The target was a disulfide bond formation protein from Bacilli: MTSSLKQIAEKIVFIIEEEYPKQKSVTGSIQSIYQLANAIIESGEVAKNINLKSLVRMFADETTHYQSEIIYLLQDLDKELKKNEHKR

The starting antibody Fv, numbered sequentially along each chain, was: VH: QVQLQQSGPRLVRPSQTLSLTCAISGDSVSNYRRAWSWIRQSPSRGLEWLGRTTAVSSDLNKYAVSVESRITVNPDTSRNQFTLQLNSVTPEDTALYYCARSEQIEDEGPYFGYWGQGTLVTVSS VL: QSALTQPASVSGSPGQSITISCTGTSSAIGNTNSIHWYQQHPDKAPKVLLYEVSKRASGVSSRFSGSKSGNTASLTISGLQAEDQADYHCQSNLPGGLKVFGGGTKLTVL

Predicted complex (target, then binder):
């Protein structure tokens, strides 16, 4: 995995630990996003068929934080994953 | 054995920039799970959190609304330290300034577990 | 002044119990357990005393306890001792990663 994926994931982890500390431990979009980001940091692997647009929608619906940096970071993550698909 | 050691001037004139440095030992400013903050204390306002930085990215910096137009907090990874710059100071910025590290908690927002020794900054003509 | 309200001062005699309050909004106190307490002796930096409402930091005596009811968090010191004379600050985490402190309480041991 590229260093860009790792940097995006580190930003996601930092924000969740600072701003959503309860939600990372409770079933929901934030926990899913937190687990995804930590997996990227720890192993460099992203599960195939992850629907990042769906996670963005779930996050927005659950939190109503439409201006959260998490939304932009998930979009950045989606773009970076699509770059890796084209490099095949 | 984390220690935070502050340095910087004790007297600053009005309209100038207040600059302070916090050197870190026993940890790395580059640790992506750490937030590094500046907090000040005055008799009239008590403790006041000013802002934080992380070495992950400068766009993750966060500042208190009261100072956000005048403040910058930055990491310096090469010297393992972080800095405060507060522009256009007035006598109301006279305070005891502390640097601090946030301690992450599993299910709650962080507290400040390590503090620098404090720097009393006087803003006067 | 401060988004969290503490009494400016409290006093007690050795052996007594005292309570220091910290009152705020539902977002600052009522709906969160991100409420922390610091003890500060003269000319010293604050030191964390309690975190998450009631959890004691390492080395803190069981004489110190914390609770929360509604929009008020409370620090209780039982068996008051001379060395407890200090300033006490509460802190919360506001939405968006912002941090706020109470105005501080000076405890005098008589």
């Amino acid at each position: 995995m590229t260093s860009s994926l790792k940097q995006i994931a580190e930003k996601i982890v930092f924000i969740i630990e600072e701003e959503y500390p309860k939600q990372k431990s409770v079933t929901g979009s934030i926990q899913s996003i937190y687990q995804l980001a930590n997996a990227i940091i720890e192993s460099g692997e992203v599960a195939k068929n992850i629907n990042l647009k769906s996670l963005v929608r779930m996050f927005a619906d659950e939190t109503t934080h439409y201006q959260s940096e998490i939304i932009y970071l998930l979009q950045d993550l989606d773009k970076e994953l699509k770059k890796n698909e084209h490099k095949r | 054995q984390v220690q935070l050691q502050q340095s910087g001037p004790r007297l600053v004139r009005p309209s100038q920039t207040l600059s302070l440095t916090c050197a870190i030992s026993g940890d790395s400013v580059s640790n992506y799970r750490r937030a590094w903050s500046w907090i000040r204390q005055s008799p009239s306002r008590g403790l006041e959190w000013l802002g934080r930085t992380t070495a992950v990215s400068s766009d993750l910096n966060k500042y208190a609304v009261s100072v956000e137009s005048r403040i910058t907090v930055n990491p310096d990874t090469s010297r393992n330290q972080f800095t405060l710059q507060l522009n256009s100071v007035t006598p109301e910025d006279t305070a005891l300034y502390y640097c601090a590290r946030s301690e992450q908690i599993e299910d709650e927002g962080p507290y400040f577990g390590y503090w620098g020794q404090g720097t009393l900054v006087t803003v006067s003509s | 002044q401060s988004a969290l309200t503490q009494p400016a001062s409290v006093s007690g005699s050795p052996g007594q119990s005292i309570t220091i309050s910290c009152t705020g909004t539902s977002s600052a106190i009522g709906n969160t357990n991100s409420i922390h307490w610091y003890q500060q002796h003269p000319d010293k930096a604050p030191k964390v005393l309690l975190y998450e409402v009631s959890k004691r930091a390492s080395g803190v005596s069981s004489r110190f306890s914390g609770s929360k009811s509604g929009n008020t968090a409370s620090l209780t010191i039982s068996g008051l001792q001379a060395e407890d004379q200090a300033d006490y600050h509460c802190q919360s985490n506001l939405p968006g990663g912002l941090k706020v402190f109470g105005g501080g309480t000076k405890l005098t041991v008589l």

All structures were predicted, and effects on binding were judged from the modelled interfaces rather than measured.

Round 1 combined VH R33T and R52Q and ranked far worse than the starting sequence. VH R33 had formed a salt bridge with target E17, while VH R52 had lain against target F14 and paired with E18. The variant could not be placed reliably, so its contacts were unknown. Removing positive charges beside adjacent glutamates was a likely cause, and the starting sequence remained the parent.

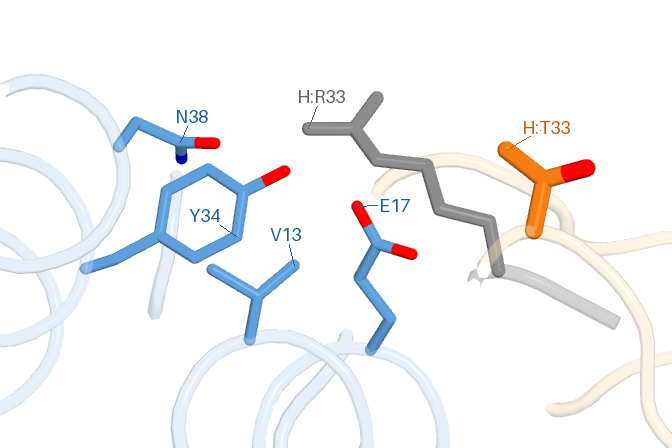
VH R33T overlaid on the parent's pose near target V13, E17, Y34 and N38, with the old side chain gray, the new one orange and target residues blue. Each close-up shows one of several predicted models, with close polar atoms joined by dashes; the description keeps to bonds found in a majority of the models.

In round 2, VH R52E with VL G97N was predicted to be strongly deleterious. Again no dependable complex emerged. A glutamate in place of VH R52 would be expected to repel its former partner, target E18, although the replacement of VL G97, which had only grazed target E19, may also have mattered.

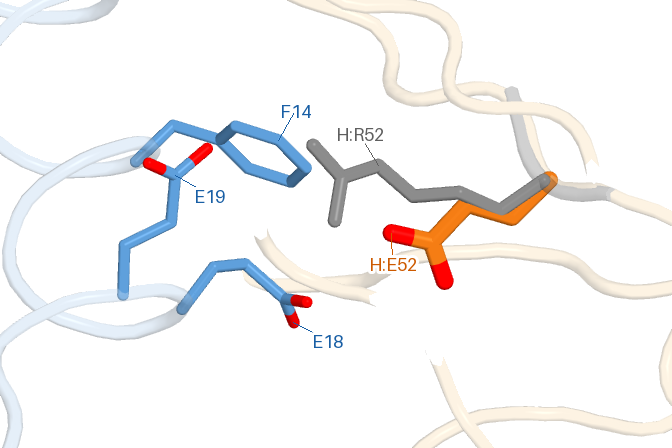
VH R52E overlaid on the parent's pose beside target F14, E18 and E19.

Round 3 introduced VH R33Y, VH T54F and VL G96K, and predicted affinity decreased sharply. The original residues had, respectively, paired with target E17, rested against F14 and brushed E19. The new binding mode was uncertain. Tyrosine could not preserve the salt bridge, and phenylalanine may have crowded target F14.

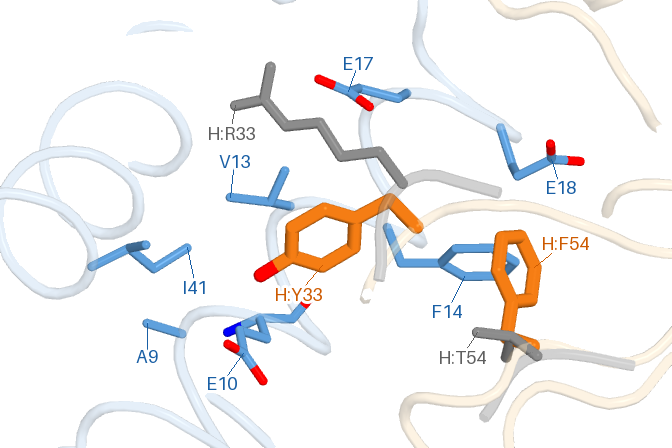
VH R33Y and T54F overlaid on the parent's pose, with target residues including V13, F14, E17 and E18.

With VH D107G and P110S, the round 4 variant was predicted to bind far worse. In CDR-H3, D107 had hydrogen-bonded to target S25, and P110 had made marginal contact with target E18. There was no trustworthy model to inspect, but adding a glycine and removing a proline could have loosened the loop as well as costing the hydrogen bond.

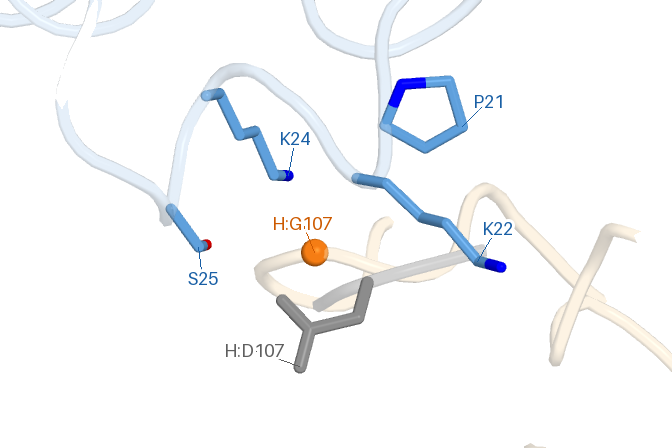
VH D107G with target P21, K22, K24 and S25.

Round 5 brought together VH Y32R, T54V and V56I, which were predicted to boost binding. In CDR-H1, Y32 had lain across target E10, V13 and I41; arginine kept only the contact with E10 but added a salt bridge to it. In CDR-H2, V54 met target F14 as threonine had, now with a methyl in place of the hydroxyl. VH I56 retained the packing against target E10 and K11, reached F14 and made a backbone hydrogen bond to Q7.

Elsewhere, VH D59 and K62 gained salt bridges to target K11 and E69, respectively, and VH Q104 bonded to the backbone of target E17, while VH A35 lost its packing against F14. Better charge pairing and a more hydrophobic setting for the F14 ring were plausible reasons for the gain, though no replacement could be credited alone. This variant became the parent sequence.

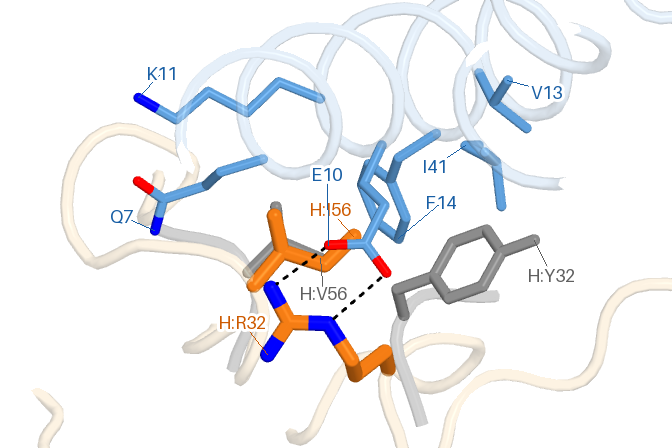
VH V56I and Y32R with target Q7, E10, K11, V13, F14 and I41.

Round 6 paired the reversion VH R32Y with VH E108D and ranked worse than the new parent. Tyrosine recovered its contacts with target V13 and I41 but gave up the salt bridge to E10, while either acid at VH 108 only skimmed the target. VH A35 returned to target F14 and VH S57 bonded to K11, but VH I56 withdrew from F14, and the recent gains at VH K62 and Q104 disappeared. This suggested, without isolating the effect, that charge served VH 32 better than aromatic packing.

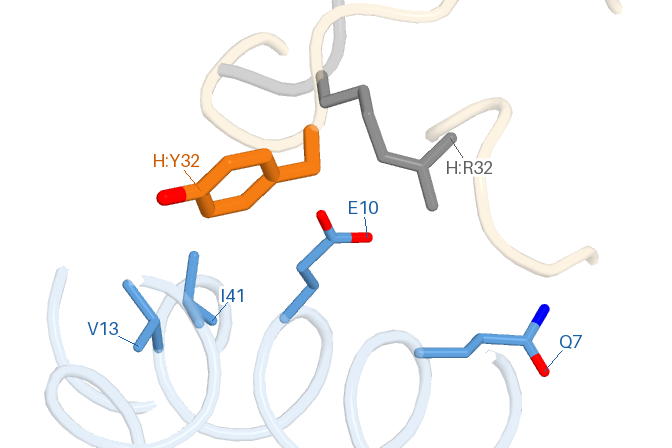
VH R32Y with target Q7, E10, V13 and I41.

In round 7, VH V54T, E106S and D107N were predicted to diminish binding. VH D107 had made a salt bridge to target K24 and a hydrogen bond to S25, whereas asparagine lay only loosely against P21, K22 and K24. Serine at VH 106 lost an already faint contact with K24. Threonine at VH 54 still met target F14, although VH I56 lost its bond to Q7. Neutralizing the aspartate seemed the clearest liability.

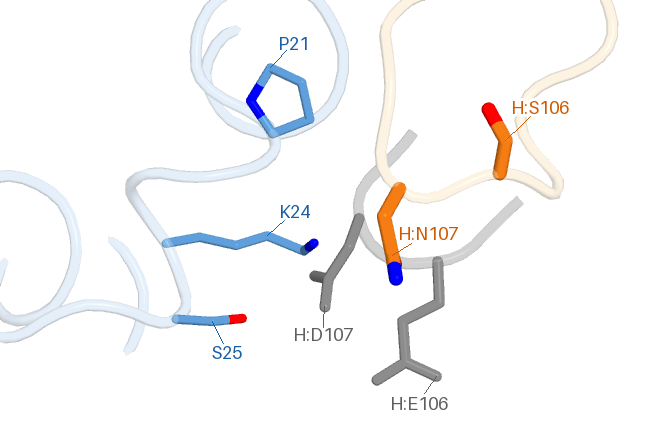
VH D107N and E106S with target P21, K24 and S25.

Round 8 tried VH S102R and I105P, and predicted affinity increased. Neither original CDR-H3 residue had engaged the target consistently. VH R102 now lay against target F14 and formed a salt bridge with E18, a site well suited to a long side chain ending in a flat, positively charged group. VH P105 made no persistent contact, so any contribution was presumably through loop shape. VH I56 lost its packing against target K11, but both replacements were carried forward.

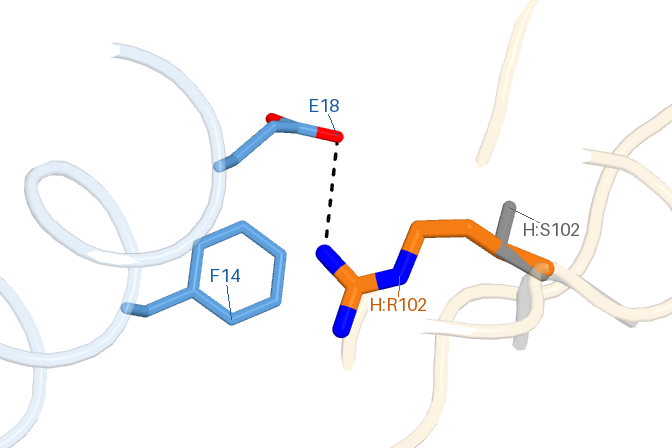
VH S102R with target F14 and E18.

The round 9 replacements, VH V54L and VL K99H, were predicted to be highly deleterious. Leucine contacted target F14 just as valine had. In CDR-L3, however, K99 had paired with target E18, and the shorter, mostly uncharged histidine scarcely reached it. That lost salt bridge was the more obvious explanation, though a poorer fit of leucine could not be excluded.

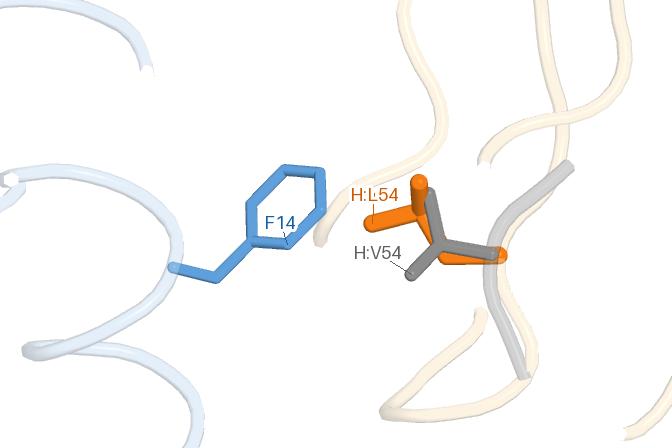
VH V54L with target F14.

Round 10, with VH R102E and E108Q, ranked far below the parent sequence. Glutamate at VH 102 gave up the arginine's hold on target F14 and E18 and put a negative charge next to E18. VH 108 remained peripheral. Along the loop, VH D107 lost its bonds to target K22, K24 and S25, although VH E106 gained a backbone hydrogen bond to K24. Repulsion at E18 may thus have disturbed CDR-H3 more widely.

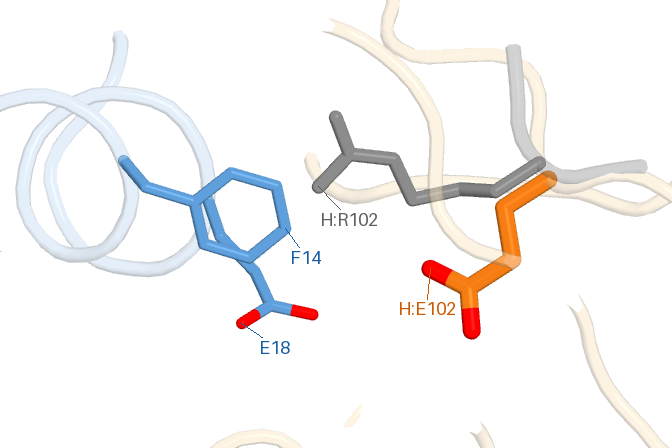
VH R102E with target F14 and E18.

In round 11, the variant carrying VH R52K and P110N was predicted to bind much worse. Lysine preserved the salt bridge to target E18 but no longer lay against F14. Asparagine exchanged the proline's packing against E18 for a hydrogen bond to its backbone. VH D107 also lost hydrogen bonds to target K22 and S25, and VL E52 lost a salt bridge to K22. Charge alone appeared insufficient at VH 52, though removing the proline could equally have unsettled CDR-H3.

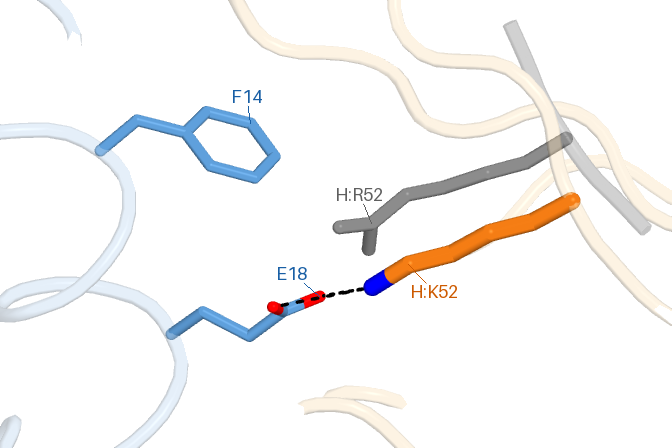
VH R52K with target F14 and E18.

Round 12 introduced VL A28D and K99R, a combination predicted to be beneficial. VL 28, in CDR-L1, had no lasting target contact before or after, and arginine at VL 99 paired with target E18 as lysine had. Elsewhere, VH R33 gained a salt bridge to target E17 and VH E106 a backbone hydrogen bond to K24, while VH D107 lost its bond to S25. Arginine may have offered E18 better geometry, but the contacts at the replaced positions did not explain the gain. Both replacements entered the parent sequence.

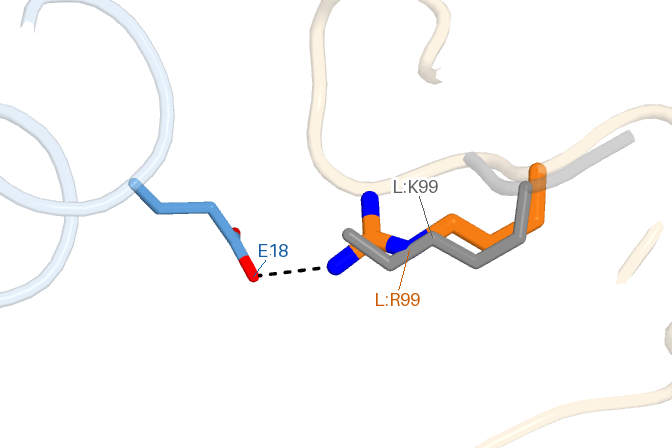
VL K99R with target E18.

In round 13, VH L60N and VL G96R were predicted to diminish binding severely. VH L60 had covered target K11, F14 and I15, and VL G96 had made a backbone hydrogen bond to target E19. The variant had no well-defined placement. A polar amide probably suited that largely hydrophobic patch poorly, and arginine may not have fitted where glycine had approached so closely.

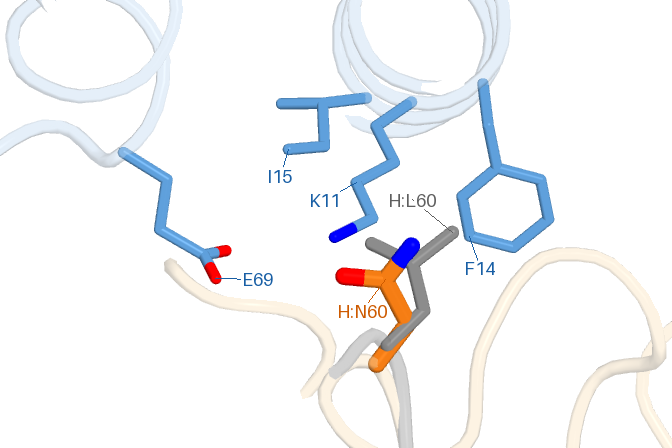
VH L60N with target K11, F14, I15 and E69.

Round 14 tested VH R102M and E108I, and the result ranked worse. Methionine only brushed target F14 and E18 and could not form the arginine's salt bridge, while isoleucine kept just a glancing contact with P21. VH Q104 and VL R99 settled against target E18, but Q104 lost its bond to the E17 backbone, and VH R52 and S57 lost their packing against F14 and K11, respectively. A long neutral side chain apparently could not stand in for arginine.

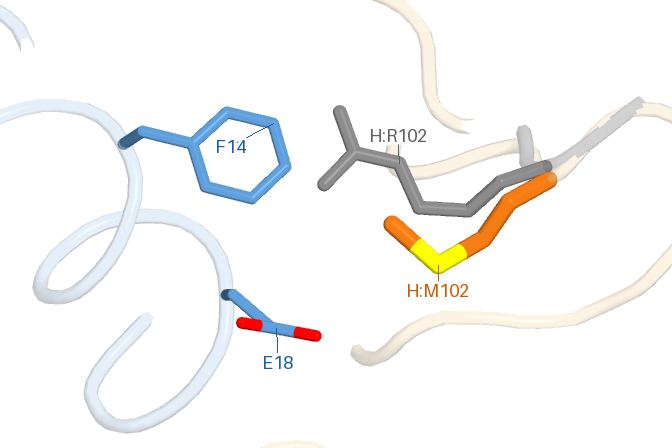
VH R102M with target F14 and E18.

With VH D107E and VL G96A in round 15, predicted affinity decreased markedly. VH D107 had formed a backbone hydrogen bond to target K22 and a salt bridge to K24; glutamate, despite its identical charge, merely grazed P21 and K22. Alanine at VL 96 lost the backbone bond to target E19, and VL E52 again parted from K22. Each replacement added only one carbon, suggesting tight geometric limits at one or both sites.

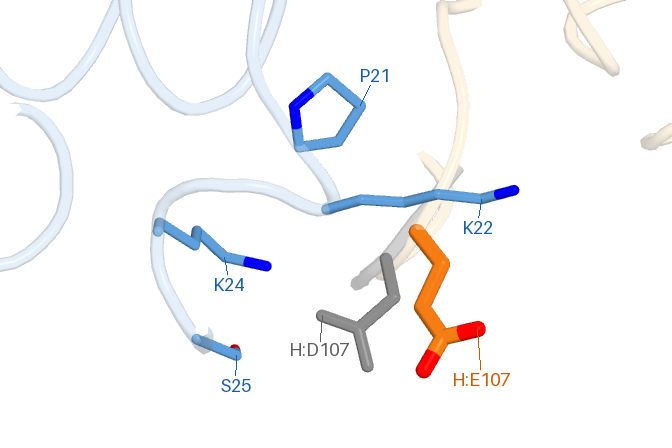
VH D107E with target P21, K22, K24 and S25.

Round 16 combined VH E106G and D107N and ranked far worse. Glycine lost the backbone hydrogen bond to target K24. Asparagine made a hydrogen bond to K24 in place of the salt bridge and lost the backbone bond to K22. As in round 7, removing both acids probably left the loop poorly matched to these lysines.

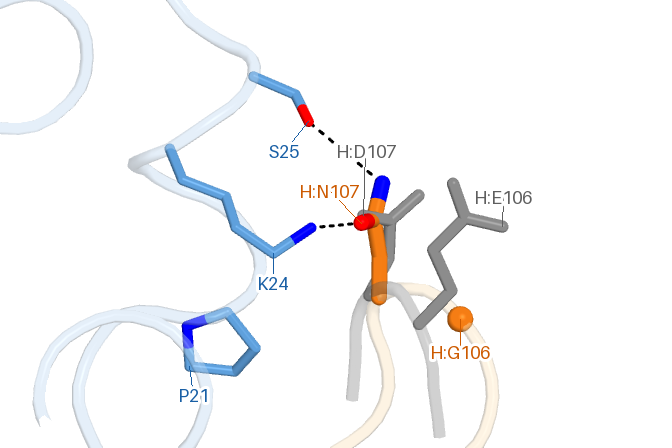
VH D107N and E106G with target P21, K24 and S25.

In round 17, VH R52K and R102Y were predicted to be strongly deleterious. Lysine still paired with target E18 and tyrosine hydrogen-bonded to it, but neither reproduced the arginines' packing against F14. The salt bridge from VH R33 to target E17 and the backbone bond from VH E106 to K24 also vanished. The result was consistent with arginine being favored for engaging the ring and the acid together.

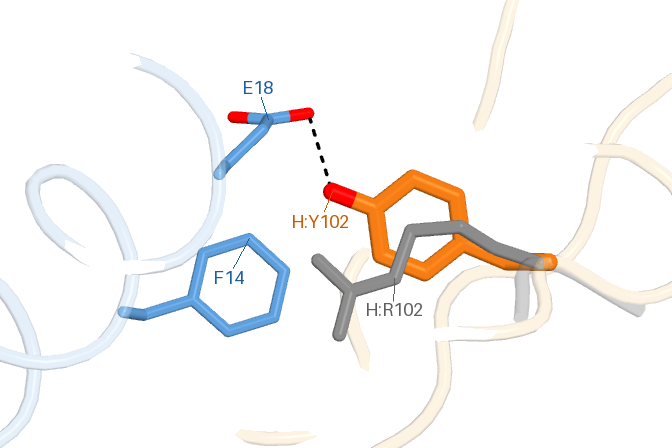
VH R102Y with target F14 and E18.

The best design was the round 12 variant, carrying VH Y32R, T54V, V56I, S102R and I105P with VL A28D and K99R. It ranked far better than the start, and its interface was predicted with confidence: VH: QVQLQQSGPRLVRPSQTLSLTCAISGDSVSNRRRAWSWIRQSPSRGLEWLGRTVAISSDLNKYAVSVESRITVNPDTSRNQFTLQLNSVTPEDTALYYCARREQPEDEGPYFGYWGQGTLVTVSS VL: QSALTQPASVSGSPGQSITISCTGTSSDIGNTNSIHWYQQHPDKAPKVLLYEVSKRASGVSSRFSGSKSGNTASLTISGLQAEDQADYHCQSNLPGGLRVFGGGTKLTVL

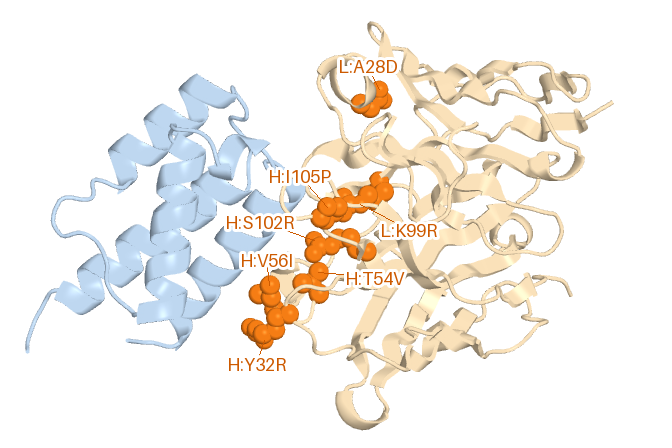
The whole final complex, with the target pale blue, the binder pale orange and side chains that differ from the start as orange spheres.

Overall, the predictions favored a binder centered on the target's helical residues F14 and E18. Arginines at VH 52 and 102 engaged both, and another at VL 99 paired with E18, while aliphatic side chains at VH 54, 56 and 60 gathered around F14. Matching charges surrounded this core: VH R32, R33 and K62 met target E10, E17 and E69, and VH D59, VL E52 and VH D107 met target K11, K22 and K24, respectively. VH P110 rested against target E18, and glycines at VL 96 and 97 brought the backbone up to target E19.

Because replacements always came in groups, the preference at any one position remained an inference. With that caveat, the predictions argued against neutralizing or reversing the charges facing target E18, putting a polar residue at VH 60 or a larger one than valine at VH 54, replacing VH P110, or adding a side chain at VL 96. Even conservative changes, such as lysine at VH 52 and glutamate or asparagine at VH 107, appeared only in variants that ranked worse, suggesting that this surface called for a particular side-chain length and shape as well as a matching charge.